Side-chain changes in an antibody Fv designed against a Herbidospora protein

The target was the CATRA-Associated Small Protein domain-containing protein from Herbidospora, possibly a single domain of it.

Target sequence (residues cited without a prefix): MTAHDDLLDLAADIAQWRVPPEQWERIGGLLEQAAASLDEPAALRLVLEELENAGQGRITKIGTPPIVPPPPPVRERLNQLVHALSGPKK

Starting Fv (heavy chain H: and light chain L:, each numbered sequentially): VH: EVQLVESGGGLVQPGGSLRLSCAASGFTLKIYEIHWVRQAPGKGLEWVAYINAKLGVTSYADSVKGRFTISADTSKNTAYLQMNSLRAEDTAVYYCARIEFGSGGGGLLYLQYWGQGTLVTVSS VL: DIQMTQSPSSLSASVGDRVTITCRASQSIGDYLAWYQQKPGKAPKLLIYSASTLQSGVPSRFSGSRSGTDFTLTISSLQPEDFATYYCQQVYDPDPWTFGQGTKVEIK

Backbone model:
Amino acid sequence: MTAHDDLLDLAADIAQWRVPPEQWERIGGLLEQAAASLDEPAALRLVLEELENAGQGRITKIGTPPIVPPPPPVRERLNQLVHALSGPKK
Amino acid sequence: EVQLVESGGGLVQPGGSLRLSCAASGFTLKIYEIHWVRQAPGKGLEWVAYINAKLGVTSYADSVKGRFTISADTSKNTAYLQMNSLRAEDTAVYYCARIEFGSGGGGLLYLQYWGQGTLVTVSS
Amino acid sequence: DIQMTQSPSSLSASVGDRVTITCRASQSIGDYLAWYQQKPGKAPKLLIYSASTLQSGVPSRFSGSRSGTDFTLTISSLQPEDFATYYCQQVYDPDPWTFGQGTKVEIK
């Protein structure tokens, strides 16, 4: 599987995530780094690992901020990545 | 060329059901947001719902939640809007539309490609 | 819901006139705003996205700007093909995305 294929699979997972708003800011920044690293497979692999770790932030503390789906800026970045990586296949 | 063609509109009684289709050509439907936007006669545009099948995301306007379901059949490159429990206020031309992919990456949430629309009339 | 209040609801103008249409958001939406043109019996056409960026193929006489929550569409010199209804749309909050009510531009 290429790093691009793995990024597409992760983007589909991210669209299903529910995390606190602060975590979405981190995820948004990592998605931006992924978009900037599309021609650098080794760099992209590091960003993918960081993204996976960002989605695994489990909060077990009392009074946690509410978890929410991807906000509009993150959703725009996800669409941007899907578009950039999926090109016309048909 | 990118094309979207709506079908399935018609006359239906209140409480009835209707399924609209949005057949896509010139692009792979499942990797784009597909939106339904409606326009009541003589009125403005109202957003209804969207789907991104690749990302597994759907969302609905409050006015249609619980009554309308958006889906996609990726093998047919077609999106659907199942409309149940129809009301007179659902009478409109229904457009399907696809987001824009700007060359600099901007504008991905904006609706560049639109179908011709299909008329749904809900009347006794 | 984010309300988009468009003004005026209609206007009459002559070819060559400068036309300005405004759209006000009920809360901050950044630059997440589009302008559409719609002619009778036709689907809307995207003119401007991200508040001020012209879509490819749109004439340079169209421009968009933002000041806070106030957005402006300007047609610097109205042409015969510009008589239509114009809508703004916010794409900041998808629950729900909302349009302005429209501004009809008619021949004087």

Binding was never measured; every structure and effect described here came from a structure prediction model.

Trial 1. The change L:Y92L replaced a CDR-L3 tyrosine that lay in marginal contact with P72. Predicted affinity fell, and the starting design remained the current lead. The model could not place the variant reliably on the target. So slight a contact did not explain the result, although the ring may have helped to support its own loop.

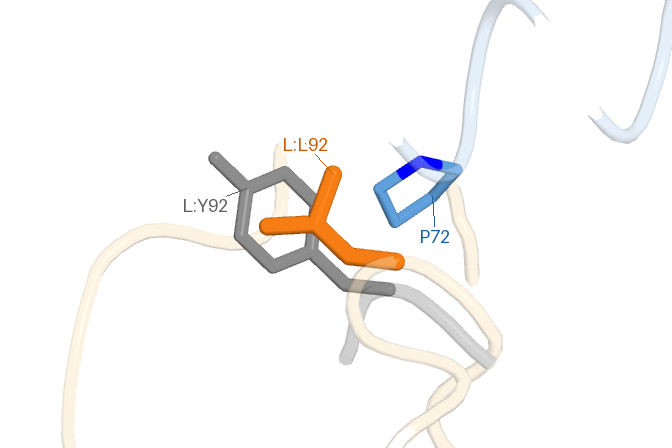
L:Y92L near P72, with the variant overlaid on the earlier pose, the old side chain in gray, the new one in orange and target residues in blue. Throughout, dashed lines are the polar contacts of just the one model drawn; a bond that most other predictions lack is treated as absent in the text.

Trial 2. H:I31L in CDR-H1 was combined with H:K54E in CDR-H2. The isoleucine had rested against V82 and S86, and the lysine against V82. The pair was computed to be strongly favorable and became the current lead. H:L31 lay against H83, S86 and G87, while H:E54 contacted L8, V82 and S86 and hydrogen-bonded to S86. Elsewhere, H:L108 gained contact with E76 and a backbone hydrogen bond to N79, and H:L55 lost A15. Fuller coverage of the helix end around S86 probably helped, but the trial did not separate the two changes.

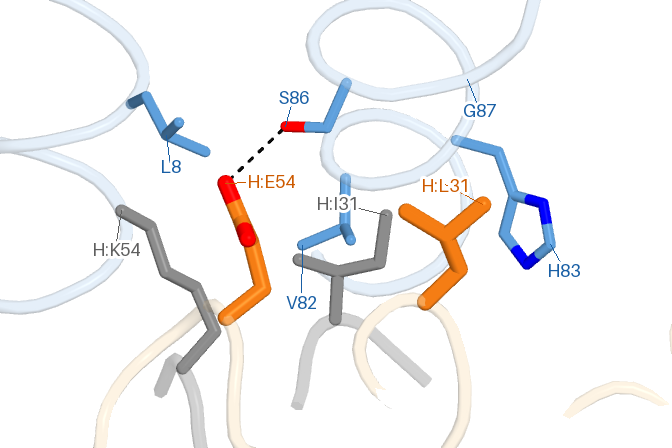
H:I31L and H:K54E with L8, V82, H83, S86 and G87.

Trial 3. H:L109F and L:V91M enlarged residues in CDR-H3 and CDR-L3. The leucine had been seated against P72, R75 and E76, and the valine had grazed P72 and R75. The variant was much less likely to bind, by the model, and was dropped. No dependable binding pose emerged. Both side chains faced the same patch, so crowding by either or both was a plausible cause.

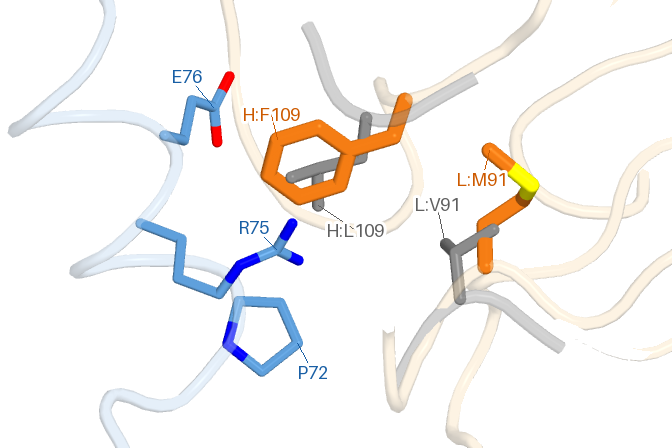
H:L109F and L:V91M with P72, R75 and E76.

Trial 4. H:L31P was paired with L:V91Q, replacing the leucine that met H83, S86 and G87 and the valine at the fringe of P72 and R75. This combination was predicted to be deleterious and was not kept. H:P31 touched V82 and S86 but not H83 or G87, and L:Q91 made no persistent target contact. H:F101 gained N79, whereas H:L108 lost its interactions with E76, N79 and Q80. Proline's shorter reach or the polar glutamine may have unsettled the neighboring CDR-H3.

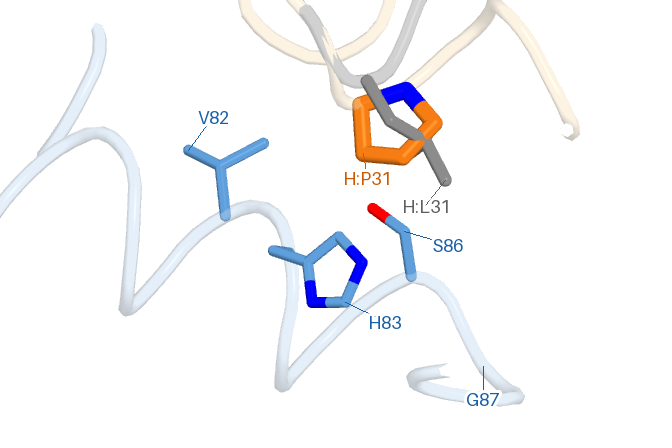
H:L31P with V82, H83, S86 and G87.

Trial 5. The changes were H:L31Y, again at the leucine facing H83, S86 and G87, and H:V57I, at a CDR-H2 valine in light contact with A15 and Q16. Predicted affinity fell sharply, leaving the current lead in place. H:I57 reached A15 and R75, but H:Y31 retained only S86. The rigid ring may have fitted the helix end less well than leucine did, though a cost from the isoleucine could not be excluded.

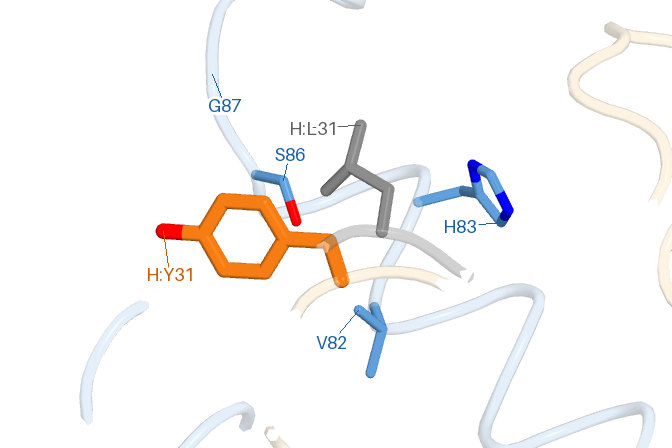
H:L31Y with V82, H83, S86 and G87.

Trial 6. H:L31Y was tested with H:E33S, also in CDR-H1. The leucine had covered H83, S86 and G87, and the glutamate had hydrogen-bonded to N79. The result was computed to be highly unfavorable, and neither change was retained. The model found no settled arrangement for the complex. Serine was probably too short to reach N79, but the tyrosine had also been part of the poorly performing variant in trial 5, so the cause remained ambiguous.

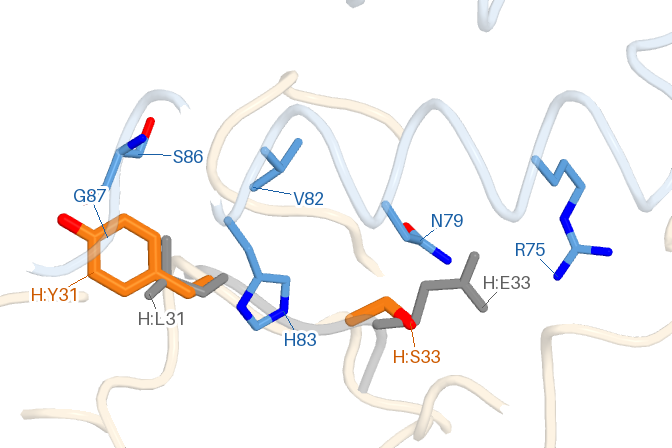
H:L31Y and H:E33S, overlaid on the earlier pose, with R75, N79, V82, H83, S86 and G87.

Trial 7. H:E54N alone altered the glutamate that contacted L8, V82 and S86 and hydrogen-bonded to S86. The variant was predicted to bind far more weakly and was set aside. Asparagine preserved the hydrogen bond and the V82 contact but no longer nestled against L8 or S86. The hydrogen bond alone was thus apparently insufficient. Since lysine is long yet had not reached L8 either, glutamate's combination of length and negative charge may have mattered.

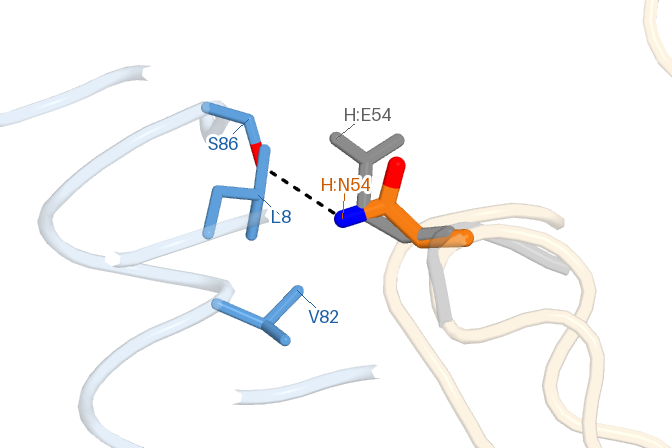
H:E54N with L8, V82 and S86.

Trial 8. H:F101W enlarged a CDR-H3 aromatic residue that had rested against H83. Predicted affinity rose, and the variant became the current lead. Tryptophan kept H83 and added Q80, while H:L108 lost its close contact with E76. Q80 and H83 lie about a turn apart on one helix face, and the broader indole ring probably covered that surface more completely.

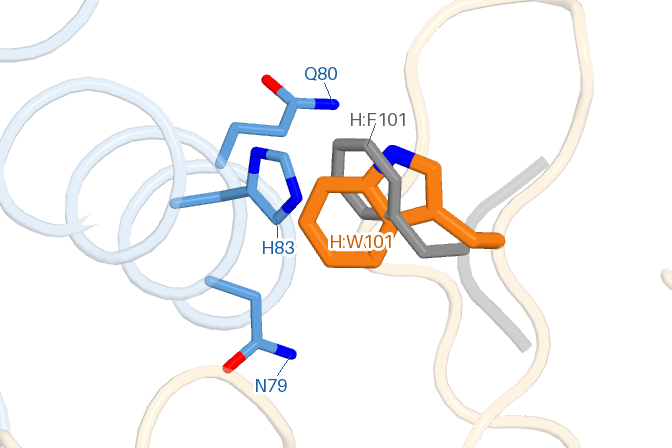
H:F101W with N79, Q80 and H83.

Trial 9. Adjacent CDR-H3 leucines were replaced by H:L108F and H:L109M. The first had only brushed E76 and N79, whereas the second sat firmly against P72, R75 and E76. By the model, this variant was less likely to bind, and it was not carried forward. H:F108 merely skimmed E76, and H:M109 kept just a faint contact with R75. H:V57 gained A15, but L:Y32 lost P73. Flexible methionine seemed to fill the site less well than branched leucine, although the phenylalanine may have contributed.

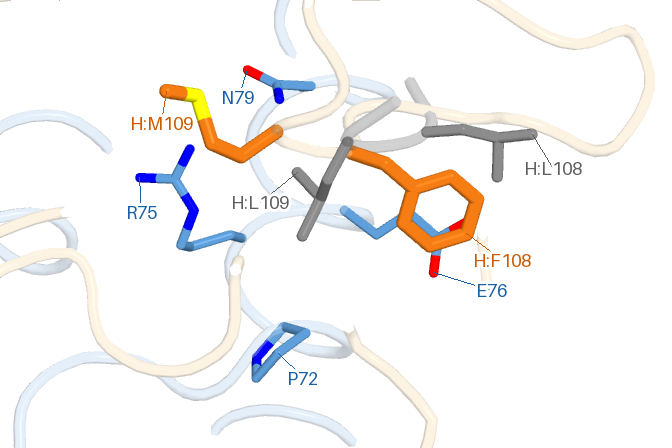
H:L109M and H:L108F with P72, R75, E76 and N79.

Trial 10. L:Y32E exchanged a CDR-L1 tyrosine, which lay against P72 and P73, for glutamate. The change was predicted to be strongly deleterious and was discarded. The variant could not be positioned with any certainty. Aromatic rings stack well against proline, and glutamate presumably gave up that interaction while bringing a negative charge toward E76.

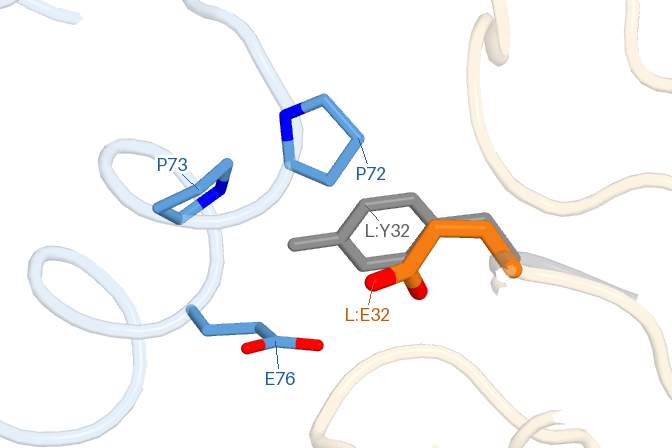
L:Y32E, overlaid on the earlier pose, with P72, P73 and E76.

Trial 11. H:L55F replaced the CDR-H2 leucine lodged against A11, A12 and V82. A large fall in predicted affinity followed, and the current lead was unchanged. Phenylalanine kept those partners and added A15 and L78, and H:L31 gained V82, but H:E33 lost its packing against N79. The added contacts did not account for the outcome. The ring may have been too bulky for this hydrophobic spot between helices and shifted the surrounding interface.

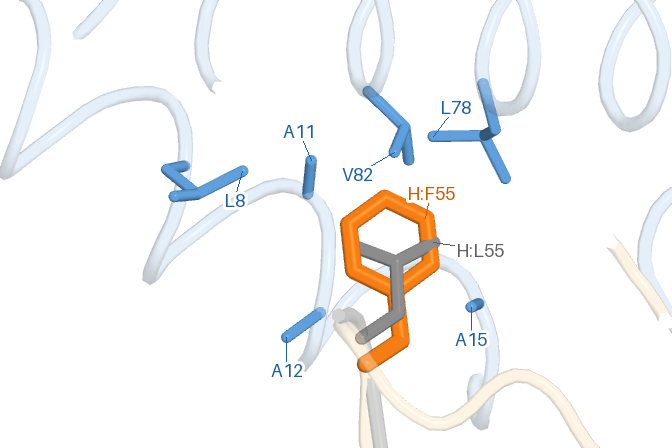
H:L55F with L8, A11, A12, A15, L78 and V82.

Trial 12. H:L31P was combined with H:L108K. The former leucine had contacted H83, S86 and G87, and the latter had lightly touched E76 and N79. The pair was computed to be unfavorable and was not adopted. H:K108 formed a salt bridge with E76, and H:P31 met V82, H83 and S86 but not G87. H:E54 also lost its packing against S86. Any benefit from the charge pair was possibly outweighed by a poorer fit at the helix end, where proline had also missed G87 in trial 4.

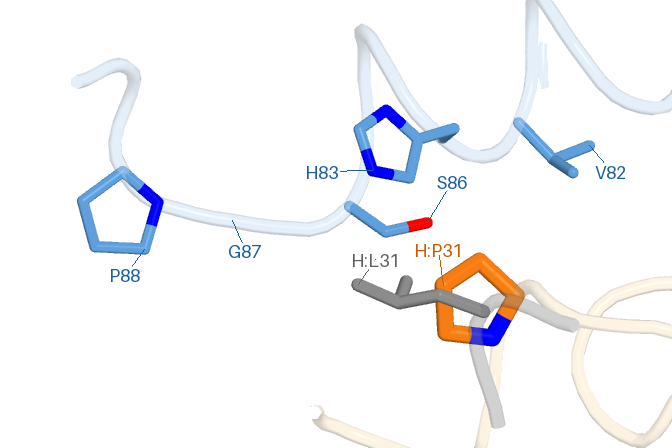
H:L31P with V82, H83, S86, G87 and P88.

Trial 13. H:L109Y was a single change at the leucine seated against P72, R75 and E76. The variant was predicted to bind much more weakly, so leucine stayed. The model gave no trustworthy pose. Taken with trials 3 and 9, this suggested a site shaped for a compact, branched side chain, with little room for a ring.

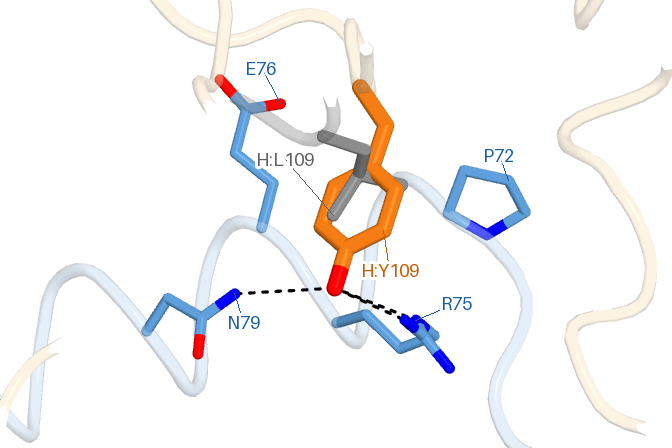
H:L109Y with P72, R75, E76 and N79.

Trial 14. Two conservative changes, H:I99L in CDR-H3 and L:V91I in CDR-L3, affected residues in marginal contact with N79 and P72, respectively. Together they were predicted to be beneficial, and the variant became the current lead. Direct contacts stayed faint, with H:L99 near R75 and N79 and L:I91 near P72. However, the H:G102 backbone gained hydrogen bonds to E76 and Q80, and H:V57 gained A15, while L:Y32 lost P73, L:Y92 lost P72 and L:W97 lost R75. The effect was probably indirect, through repositioning of CDR-H3, and could not be assigned to either change.

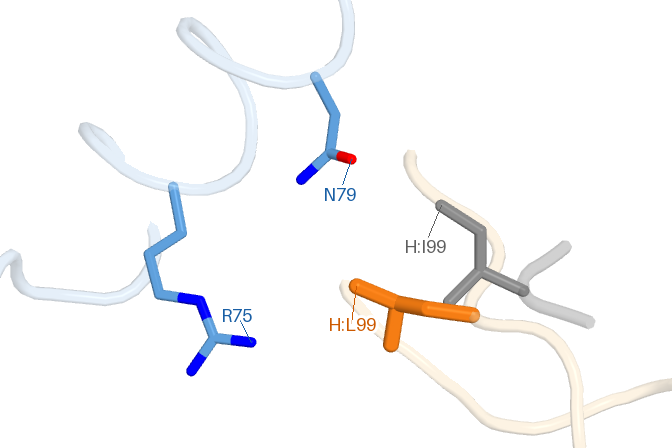
H:I99L with R75 and N79.

Trial 15. H:S103D altered a serine in the glycine-rich part of CDR-H3 that had grazed E76 and Q80. The change was predicted to be neutral, and the current lead was retained. H:D103 and H:G104 made backbone hydrogen bonds to Q80, while H:G105 lost its backbone bond to E76. The loop appeared to trade similar main-chain interactions, with the side chain contributing little.

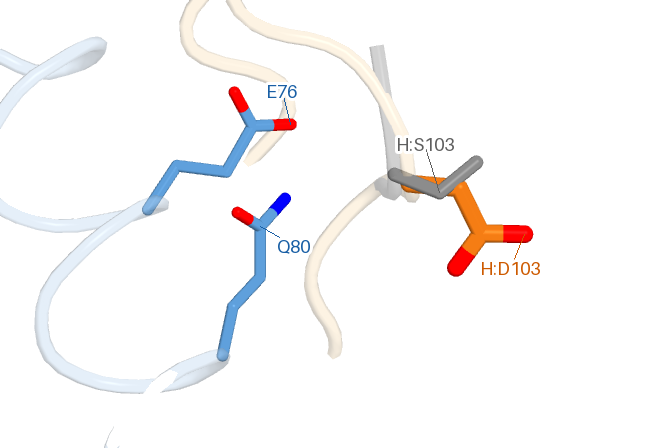
H:S103D with E76 and Q80.

Trial 16. H:Y32S shortened a CDR-H1 tyrosine that by then had only slight contact with H83. Predicted affinity fell steeply, and the change was rejected. No reliable complex was obtained. The lost contact seemed too small to explain this, and the ring may instead have braced the heavy-chain loops.

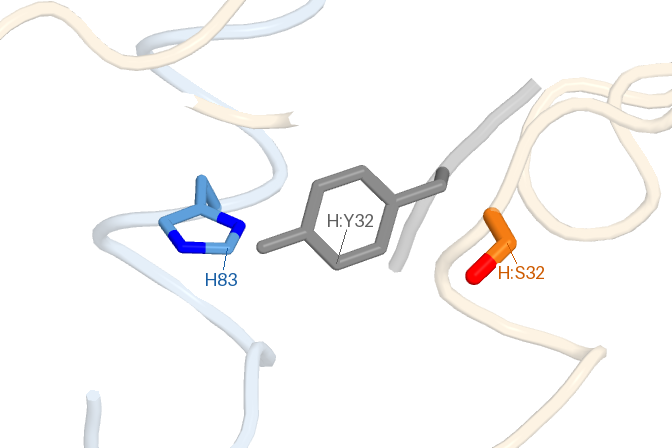
H:Y32S with H83.

Trial 17. H:L99P was paired with L:Y32N, replacing the leucine at the edge of R75 and N79 and the tyrosine resting against P72. The variant was far less likely to bind, by the model, and was not kept. Its placement on the target was uncertain. Proline could have distorted the base of CDR-H3, and asparagine, like glutamate in trial 10, offered P72 no ring. Either could have been responsible.

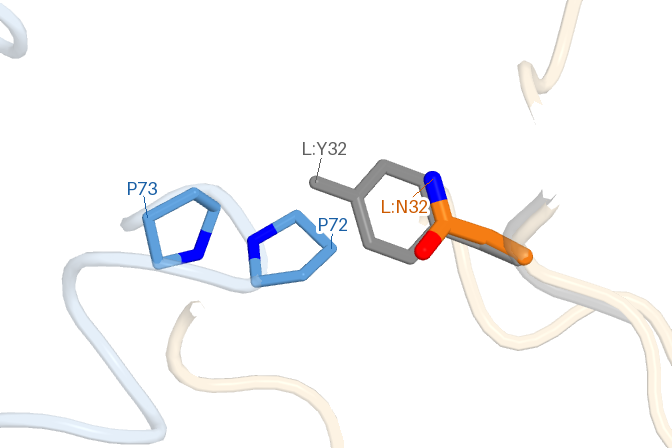
L:Y32N, overlaid on the earlier pose, with P72 and P73.

The best design overall was that of trial 14, carrying H:I31L, H:K54E, H:I99L, H:F101W and L:V91I. It was predicted to bind much more tightly than the starting design, and its interface was modelled with confidence.

Final Fv: VH: EVQLVESGGGLVQPGGSLRLSCAASGFTLKLYEIHWVRQAPGKGLEWVAYINAELGVTSYADSVKGRFTISADTSKNTAYLQMNSLRAEDTAVYYCARLEWGSGGGGLLYLQYWGQGTLVTVSS VL: DIQMTQSPSSLSASVGDRVTITCRASQSIGDYLAWYQQKPGKAPKLLIYSASTLQSGVPSRFSGSRSGTDFTLTISSLQPEDFATYYCQQIYDPDPWTFGQGTKVEIK

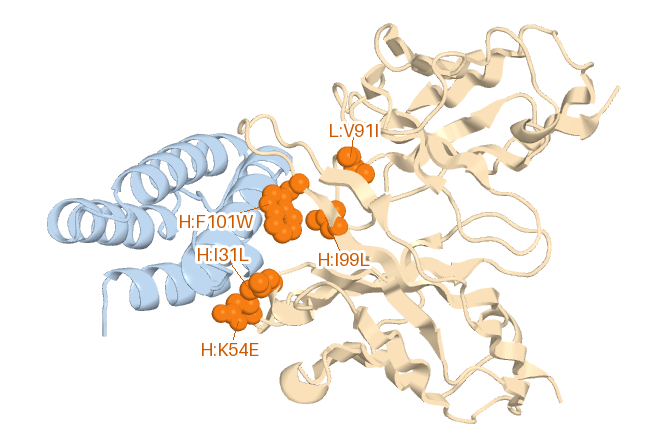
The whole final complex, with the target in pale blue, the binder in pale orange and side chains that differ from the start as orange spheres.

The predictions favored a binder that followed the helix running from P72 to S86 and also reached L8, A11, A12 and A15. Medium-sized aliphatic residues suited much of this surface: H:L109 against P72, R75 and E76, H:L55 against A11, A12 and V82, and H:L31 against S86 and G87. Aromatic rings were preferred at H:101, where tryptophan ended against N79 and H83, and at L:32, where tyrosine met P72.

The favored polar contacts came from H:E54, which bridged L8, V82 and S86, and H:E33, which formed a salt bridge with R75 and a hydrogen bond to N79. The glycine-rich CDR-H3 backbone bonded to E76 and Q80. L:D95 paired with R18 and, with L:P94, contacted P69, though neither position was varied.

The predictions argued against aromatic rings at H:55 and H:109, asparagine at H:54, and removal of the tyrosines at H:32, L:32 and L:92, even where their target contact was slight. Proline and tyrosine at H:31 and serine at H:33 were also disfavored, but only in combinations. Additional contacts, or a new salt bridge, did not ensure higher predicted affinity, and the model appeared to favor side chains that fitted their site without disturbing their neighbors.